A nanobody against a Nitrospira phosphatase-domain protein

A tryptophan offers its broad ring from a loop between helices, with acidic residues beside it and arginines nearby. This is the site on the target, a tyrosine specific protein phosphatases domain-containing protein from Nitrospira, and the binder is a 114-residue nanobody. All structures and changes in binding here are computed predictions, with no laboratory measurement behind them.

Target: MYQITERLFVGNIYETASPPAQIGALLLVAEEYDVELPAWLPTGKIPLKEFARVEARQLADAVAWIERHITDNRVMVCCRAGMSRSVSVVMAYLCCAEGWDYDSVLRLVKTRRPGAMPLPQLEETIQCLKRLRRNGGLLPAG

Starting nanobody: QVQLQESGGGLVQAGGSLRLSCAASGSISSFDSMGWYRQAPGKQREFVAISIGDVPAYAGSVKGRFTISRDNAKNTVYLQMNSLEPEDTAVYYCNVRRDLTQYWGQGTQVTVSA

Here is the predicted structure of the unmutated complex.
Amino acid sequence: MYQITERLFVGNIYETASPPAQIGALLLVAEEYDVELPAWLPTGKIPLKEFARVEARQLADAVAWIERHITDNRVMVCCRAGMSRSVSVVMAYLCCAEGWDYDSVLRLVKTRRPGAMPLPQLEETIQCLKRLRRNGGLLPAG
Amino acid sequence: QVQLQESGGGLVQAGGSLRLSCAASGSISSFDSMGWYRQAPGKQREFVAISIGDVPAYAGSVKGRFTISRDNAKNTVYLQMNSLEPEDTAVYYCNVRRDLTQYWGQGTQVTVSA
Repeated sequence: MYQITERLFVGNIYETASPPAQIGALLLVAEEYDVELPAWLPTGKIPLKEFARVEARQLADAVAWIERHITDNRVMVCCRAGMSRSVSVVMAYLCCAEGWDYDSVLRLVKTRRPGAMPLPQLEETIQCLKRLRRNGGLLPAG
Repeated sequence: QVQLQESGGGLVQAGGSLRLSCAASGSISSFDSMGWYRQAPGKQREFVAISIGDVPAYAGSVKGRFTISRDNAKNTVYLQMNSLEPEDTAVYYCNVRRDLTQYWGQGTQVTVSA
């Protein structure tokens, strides 16, 4: 498990089944696992493909899930290795919900999770998501 | 209980500089993060800059113009603001976070005239 911010963590599939005690909410973002999530805390699943561009809707759903739980909990986002899908979701949250610029977020994530490898075209998908959030989920007129 | 006091605000012409200070009543090395937010009249409070440990992050609108730093011996966090624009006019708030708790200062007014 790697701490990105005071309340936001990335983890692997083994930590999904047995999260560290300080974690109060858990999001699994790997499509290849059909595992029972811990019953004693809030959990969610958003199935992302490994090594592929993430769909803006899936990313929006993951960000919204984190927003709902992070006010009161330390949140861990998990994929197979905690390197790509979980990192990408965390980066999207920090850019879209916290308002941090992409390059600052990328530097933070690479510092806190050595070996981080964001999914393809993540910055483009995040910019699309920022526009949707600014317009209340609606595309600009004209 | 942590108390924060901002200072260094004022009136400045566009293109000018200001340095904001935030003095903390406890050791700033004990906080998970320290940051600055701002609120213009009629707008929501927005993120400006944060230091997570020694790693800074900025809002896109201030990147390259603002620098967050700290002096642990003085229990003070700073925001150096350069190339100020009228759109930077706001009340600036210091924020620190430890565990699941966050603390806010009272704010300091920054006004940038054209």

Numbering runs sequentially along each chain, with no antibody scheme. Each mutant is built on, and compared with, the best design so far, called the working design. At the start, the binder's Phe47, Ile50, Ile52 and Ala57 surround the target's Trp100. The binder's Lys63 pairs with the target's Asp101 and Asp103, while CDR3 meets the target's Glu6, Arg7 and Arg74.

The first mutant, Ile50Tyr with Leu100Phe, ranks far lower. The binder's Ile50 lies against the target's Trp100, and its Leu100 against the target's Arg7. With rings at both positions, no reliable complex emerges. Crowding is plausible, but either edit could be responsible.

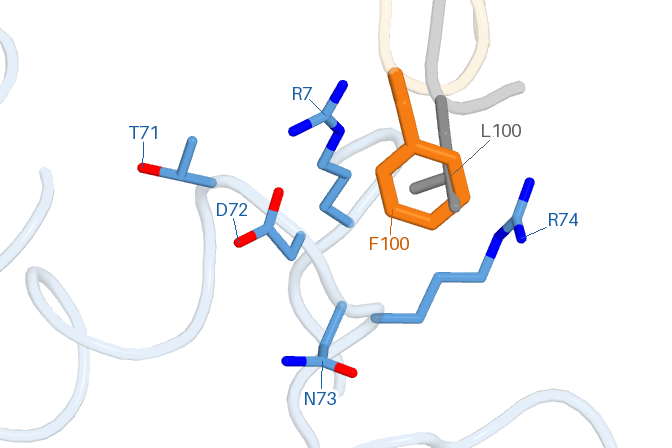
Leu100Phe near the target's Arg7 and Thr71 to Arg74, with the old side chain gray, the new one orange and target residues blue. Throughout, dashed lines are the polar contacts of just the one model drawn; the text goes by what most predictions agree on, which may be fewer bonds.

Ile52Trp with Asp99His is predicted to be very harmful. The binder's Ile52 sits among the target's Thr5, Trp100 and Leu108, and its Asp99 forms a salt bridge with the target's Arg74. The mutant cannot be placed with confidence, perhaps because tryptophan overfills that space.

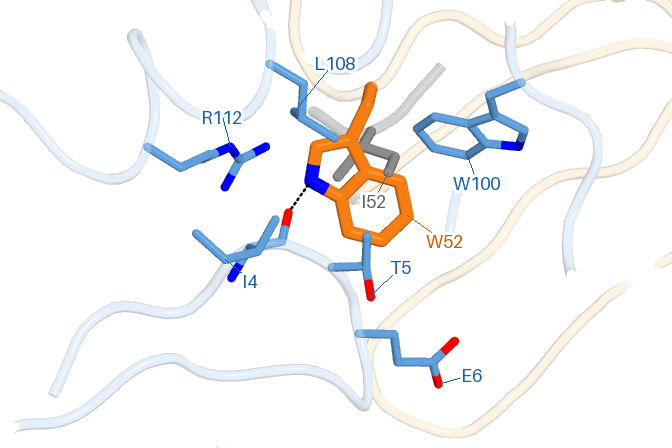
Ile52Trp among the target's Thr5, Trp100, Leu108 and Arg112.

With Ser33Pro and Pro56Val, predicted binding is much weaker. The binder's Ser33 only grazes the target's Glu6 and its Pro56 has no consistent partner, so contacts do not explain the uncertain pose that results. Adding one proline and removing another may reshape CDR1 and CDR2.

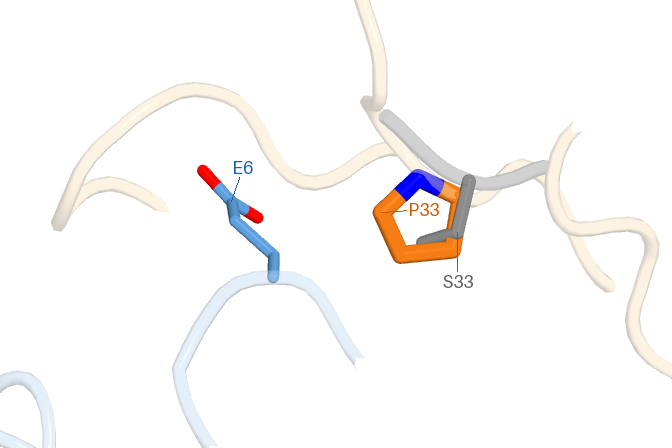
Ser33Pro beside the target's Glu6.

Asp99Gly ranks higher and becomes the working design. The salt bridge to the target's Arg74 goes, and the glycine backbone hydrogen-bonds to the target's Arg7. The binder's Leu100 now reaches the target's Asp72, and its Phe31 meets the target's Gln3 and Arg112, although the binder's Asp32 leaves the target's Glu6. Glycine's flexibility probably lets CDR3 settle in a way that is worth more than the charge pair.

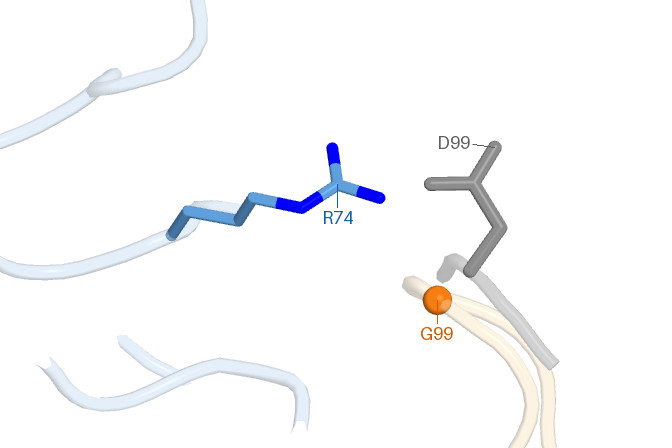
Asp99Gly with the target's Arg74.

Ala57Asn with Arg97Asn underperforms badly in silico. Before, the binder's Ala57 touches the target's Trp100, and its Arg97 forms salt bridges with the target's Glu6 and Glu98. Afterwards the nanobody adopts a different pose, with Asn57 bonded to the backbone of the target's Glu31 and Glu32. Losing a nonpolar contact and a positive charge together may leave too little to hold the original site.

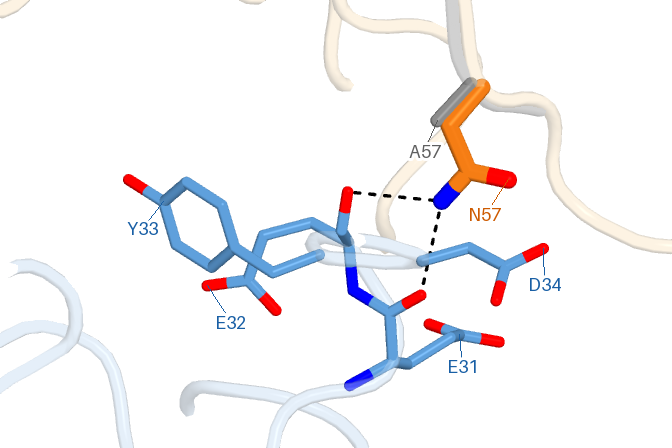
Ala57Asn near the target's Glu31 to Asp34, with the old binder laid onto the new pose.

Tyr58Thr with Leu100Trp ranks far lower, and its placement is unreliable. The binder's Tyr58 bonds backbone to backbone with the target's Asp101, which threonine could in principle also do. Tryptophan may be too large for the leucine's place against the target's Arg7, Asp72 and Asn73, though the edits are not separated.

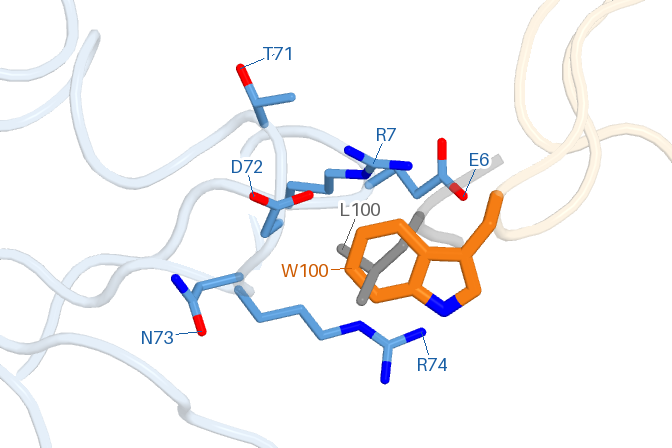
Leu100Trp near the target's Arg7 and Thr71 to Arg74.

Gln102Pro is predicted to be harmful. The glutamine merely brushes the target's Arg7, but with proline there, the binder's Arg97 loses its salt bridges and moves close to that like-charged arginine. The binder's Ile52 also leaves the target's Leu108. Proline probably distorts CDR3, disturbing contacts beyond its own.

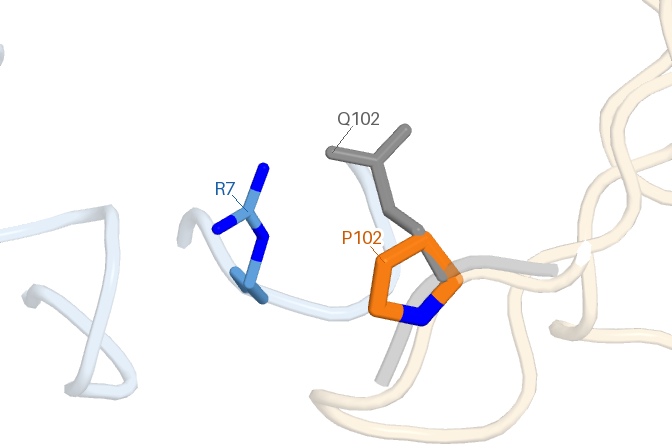
Gln102Pro beside the target's Arg7.

Ile50Val with Val55Leu outperforms the working design in silico, and both edits are kept. The binder's Val50 still touches the target's Trp100. Its Leu55 retains the target's Leu108 and Thr111 and extends to Arg112. A longer nonpolar side chain may cover this helix better, but neither edit is tested alone.

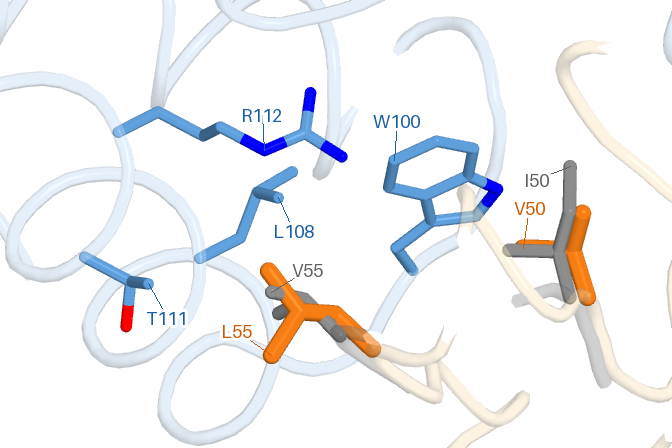
Val55Leu and Ile50Val with the target's Trp100, Leu108, Thr111 and Arg112.

For Ala57Gly with Leu100Asp, predicted binding is far weaker, with no dependable pose. Glycine removes the methyl group facing the target's Trp100, and aspartate puts a negative charge where leucine touches the target's Asp72. Either could be costly.

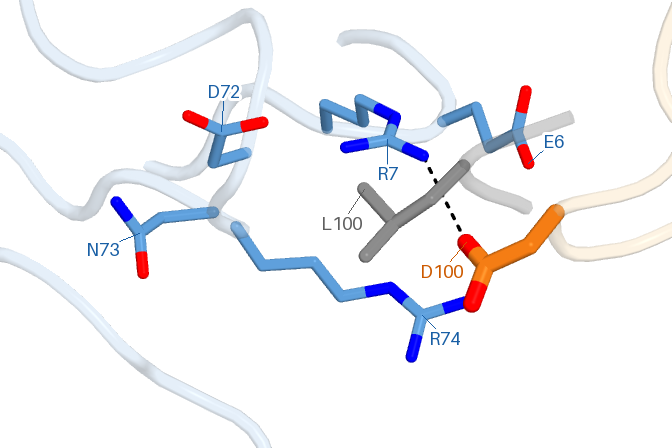
Leu100Asp near the target's Arg7, Asp72, Asn73 and Arg74.

Arg97His with Leu100Ile ranks much lower. The shorter, largely neutral histidine loses the salt bridges to the target's Glu6 and Glu98, and the binder's Asp32 ends up near the like-charged Glu6. Isoleucine still touches the target's Arg7, but loses the backbone hydrogen bond to it and the contacts with the target's Asp72 and Asn73. Both charge and side-chain shape may contribute.

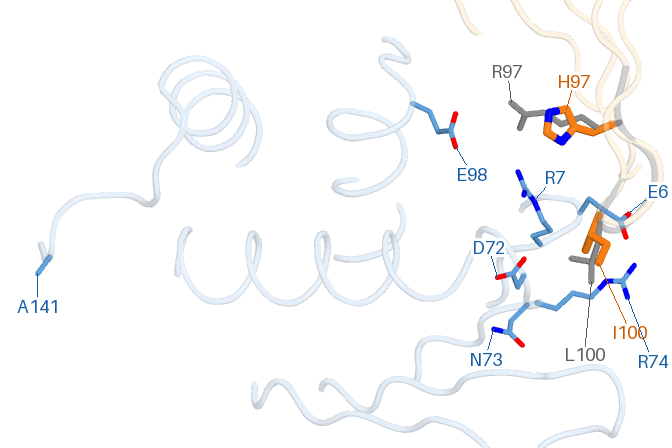
Leu100Ile and Arg97His with the target's Glu6, Arg7, Asp72 to Arg74 and Glu98.

Asp32Ser with Ile52Leu is predicted to be harmless but no better, so it is not kept. Serine hydrogen-bonds to the target's Glu6, while the binder's Arg97 loses its packing there. Leucine preserves the contact with the target's Trp100 and the backbone bond to its Arg112, and adds Thr5. The gains and losses seem to cancel.

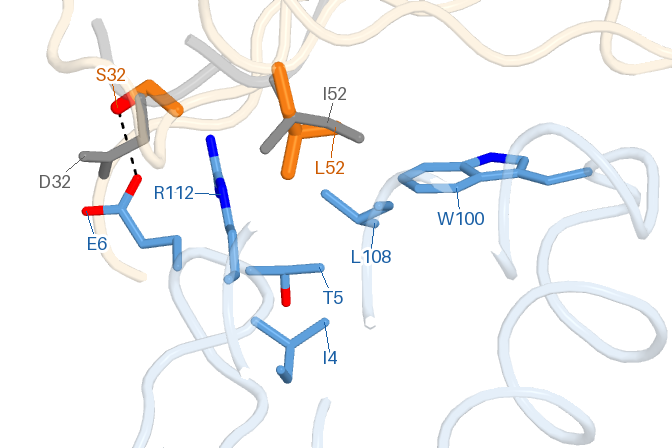
Ile52Leu and Asp32Ser with the target's Thr5, Glu6, Trp100 and Arg112.

Tyr58Leu with Ala59Leu underperforms by a wide margin and yields no trustworthy complex. The binder's Ala59 only skims the target's Gly99. A leucine there, or the loss of the ring at 58, might disturb the backbone pairing with the target's Asp101.

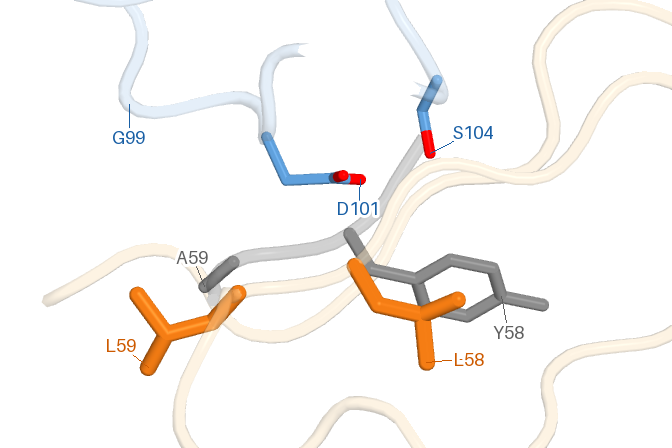
Tyr58Leu and Ala59Leu near the target's Gly99, Asp101 and Ser104.

Ile52Phe alone ranks far lower. The ring lies against the target's Ile4, Thr5, Glu6 and Arg112, giving up both the contact with Trp100 and the backbone bond to Arg112. New hydrogen bonds from the binder's Ser33 to the target's Glu6 do not compensate. Together with the tryptophan and leucine mutants, this suggests room for an aliphatic side chain but not an aromatic one.

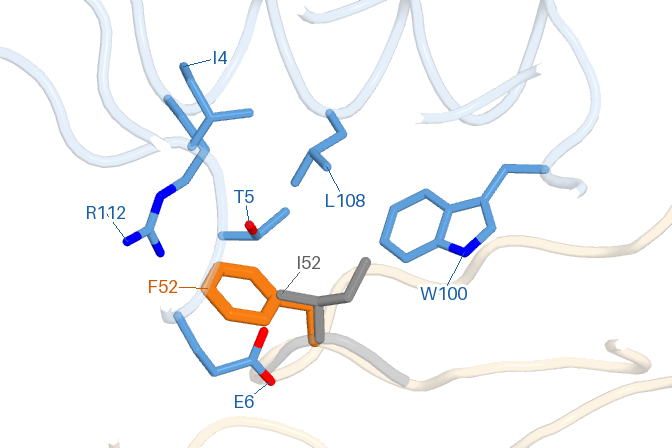
Ile52Phe among the target's Ile4, Thr5, Glu6, Trp100 and Arg112.

Ser33Arg with Tyr58Phe is predicted to be helpful, and both edits join the working design. Arginine lies against the target's Trp100 and forms salt bridges with its Glu6 and Glu98, a natural match for this acidic patch. Phenylalanine keeps the backbone pairing with the target's Asp101 and adds a further backbone hydrogen bond to it. The credit cannot be divided.

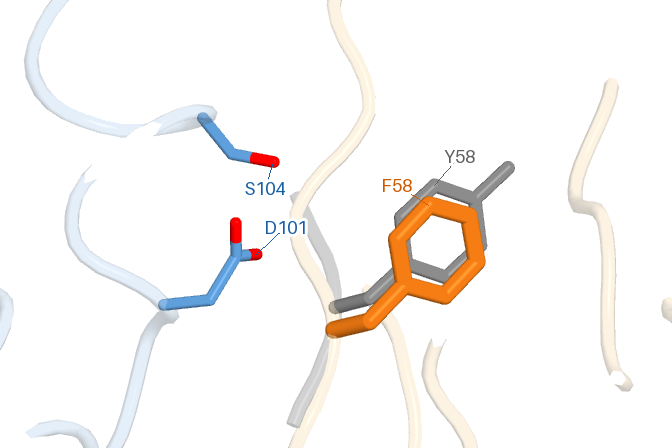
Tyr58Phe near the target's Asp101 and Ser104.

With Ser30Trp and Leu100His, predicted binding is much weaker and the pose becomes uncertain. The binder's Ser30 makes a backbone hydrogen bond with the target's Arg112, which a bulky ring might disrupt. Histidine is more polar and rigid than the leucine that lies along the target's Arg7 and Asp72 to Arg74.

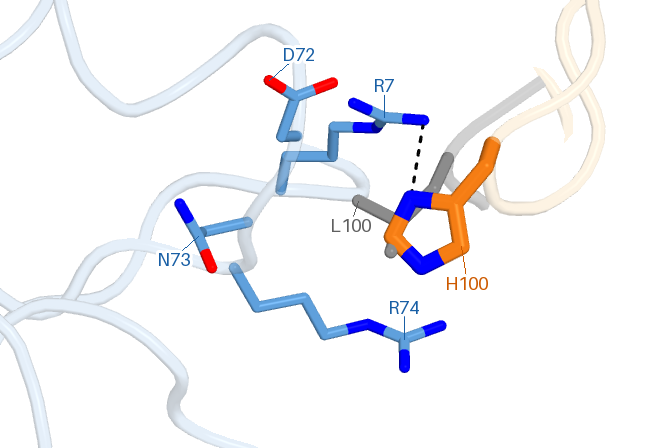
Leu100His near the target's Arg7, Asp72, Asn73 and Arg74.

Arg33Gly with Val50Ile ranks higher and is carried forward. Glycine makes no lasting contact, so the arginine's salt bridges vanish, while the restored isoleucine touches the target's Trp100 as valine did. The contacts do not explain the gain, though isoleucine may fill the space better or glycine may relax CDR1. Those salt bridges are evidently dispensable in the prediction.

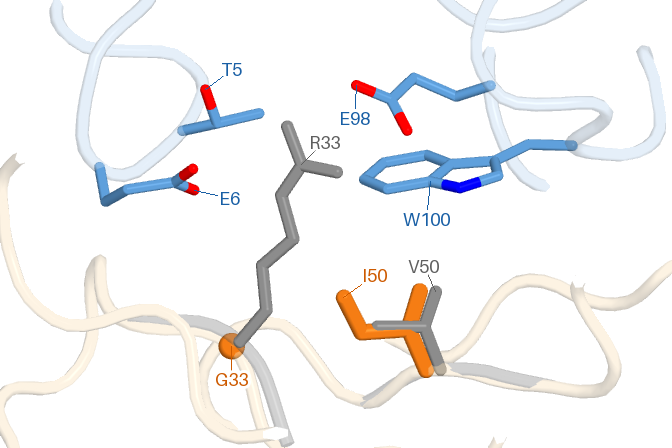
Arg33Gly and Val50Ile with the target's Thr5, Glu6, Glu98 and Trp100.

Ala57Pro with Phe58Tyr is predicted to be very harmful, leaving no credible pose. Tyrosine is compatible with earlier working designs, so suspicion falls on proline. It may strain the backbone between the binder's contacts with the target's Trp100 and Asp101.

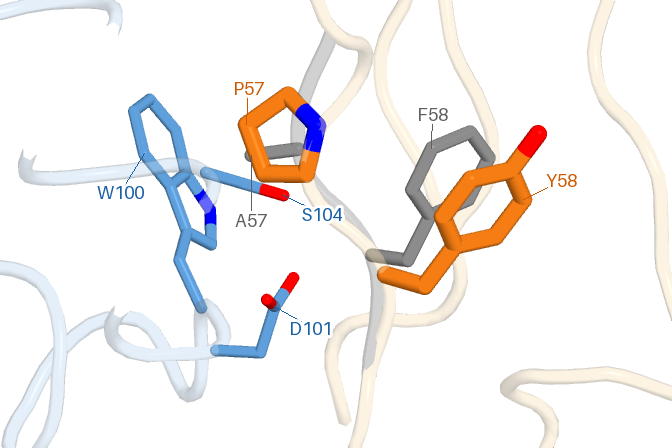
Phe58Tyr and Ala57Pro near the target's Trp100, Asp101 and Ser104.

The best design overall is thus the Arg33Gly, Val50Ile mutant, which differs from the start by Ser33Gly, Val55Leu, Tyr58Phe and Asp99Gly. It ranks far higher than the starting nanobody, and its predicted interface is confident.

Final nanobody: QVQLQESGGGLVQAGGSLRLSCAASGSISSFDGMGWYRQAPGKQREFVAISIGDLPAFAGSVKGRFTISRDNAKNTVYLQMNSLEPEDTAVYYCNVRRGLTQYWGQGTQVTVSA

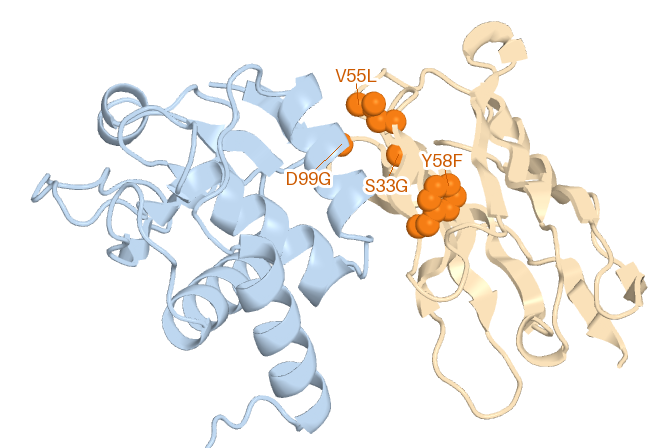
The final complex, with the target pale blue, the binder pale orange and side chains that differ from the start as orange spheres.

The predictions favor a nonpolar cradle for the target's Trp100, made from the binder's Phe47, Ile50, Ile52 and Ala57, with Leu55 covering the neighboring helix. They favor an aromatic residue at binder position 58, its backbone bonded to the target's Asp101, and positive charges from Lys63 and Arg97 facing the target's acidic residues. In CDR3 they favor Gly99 and Leu100, whose backbones bond to the target's Arg7. In CDR1, the binder's Ser30 and Phe31 meet the target's Arg112, and position 33 can do without a side chain.

The clearest things to avoid, by these predictions, are phenylalanine at binder position 52 and proline at 102. Every mutant that replaces Ala57, Arg97 or Leu100 also ranks far lower, as do those with proline at 33 or tyrosine at 50, but each carries a second edit, so these warnings are less certain.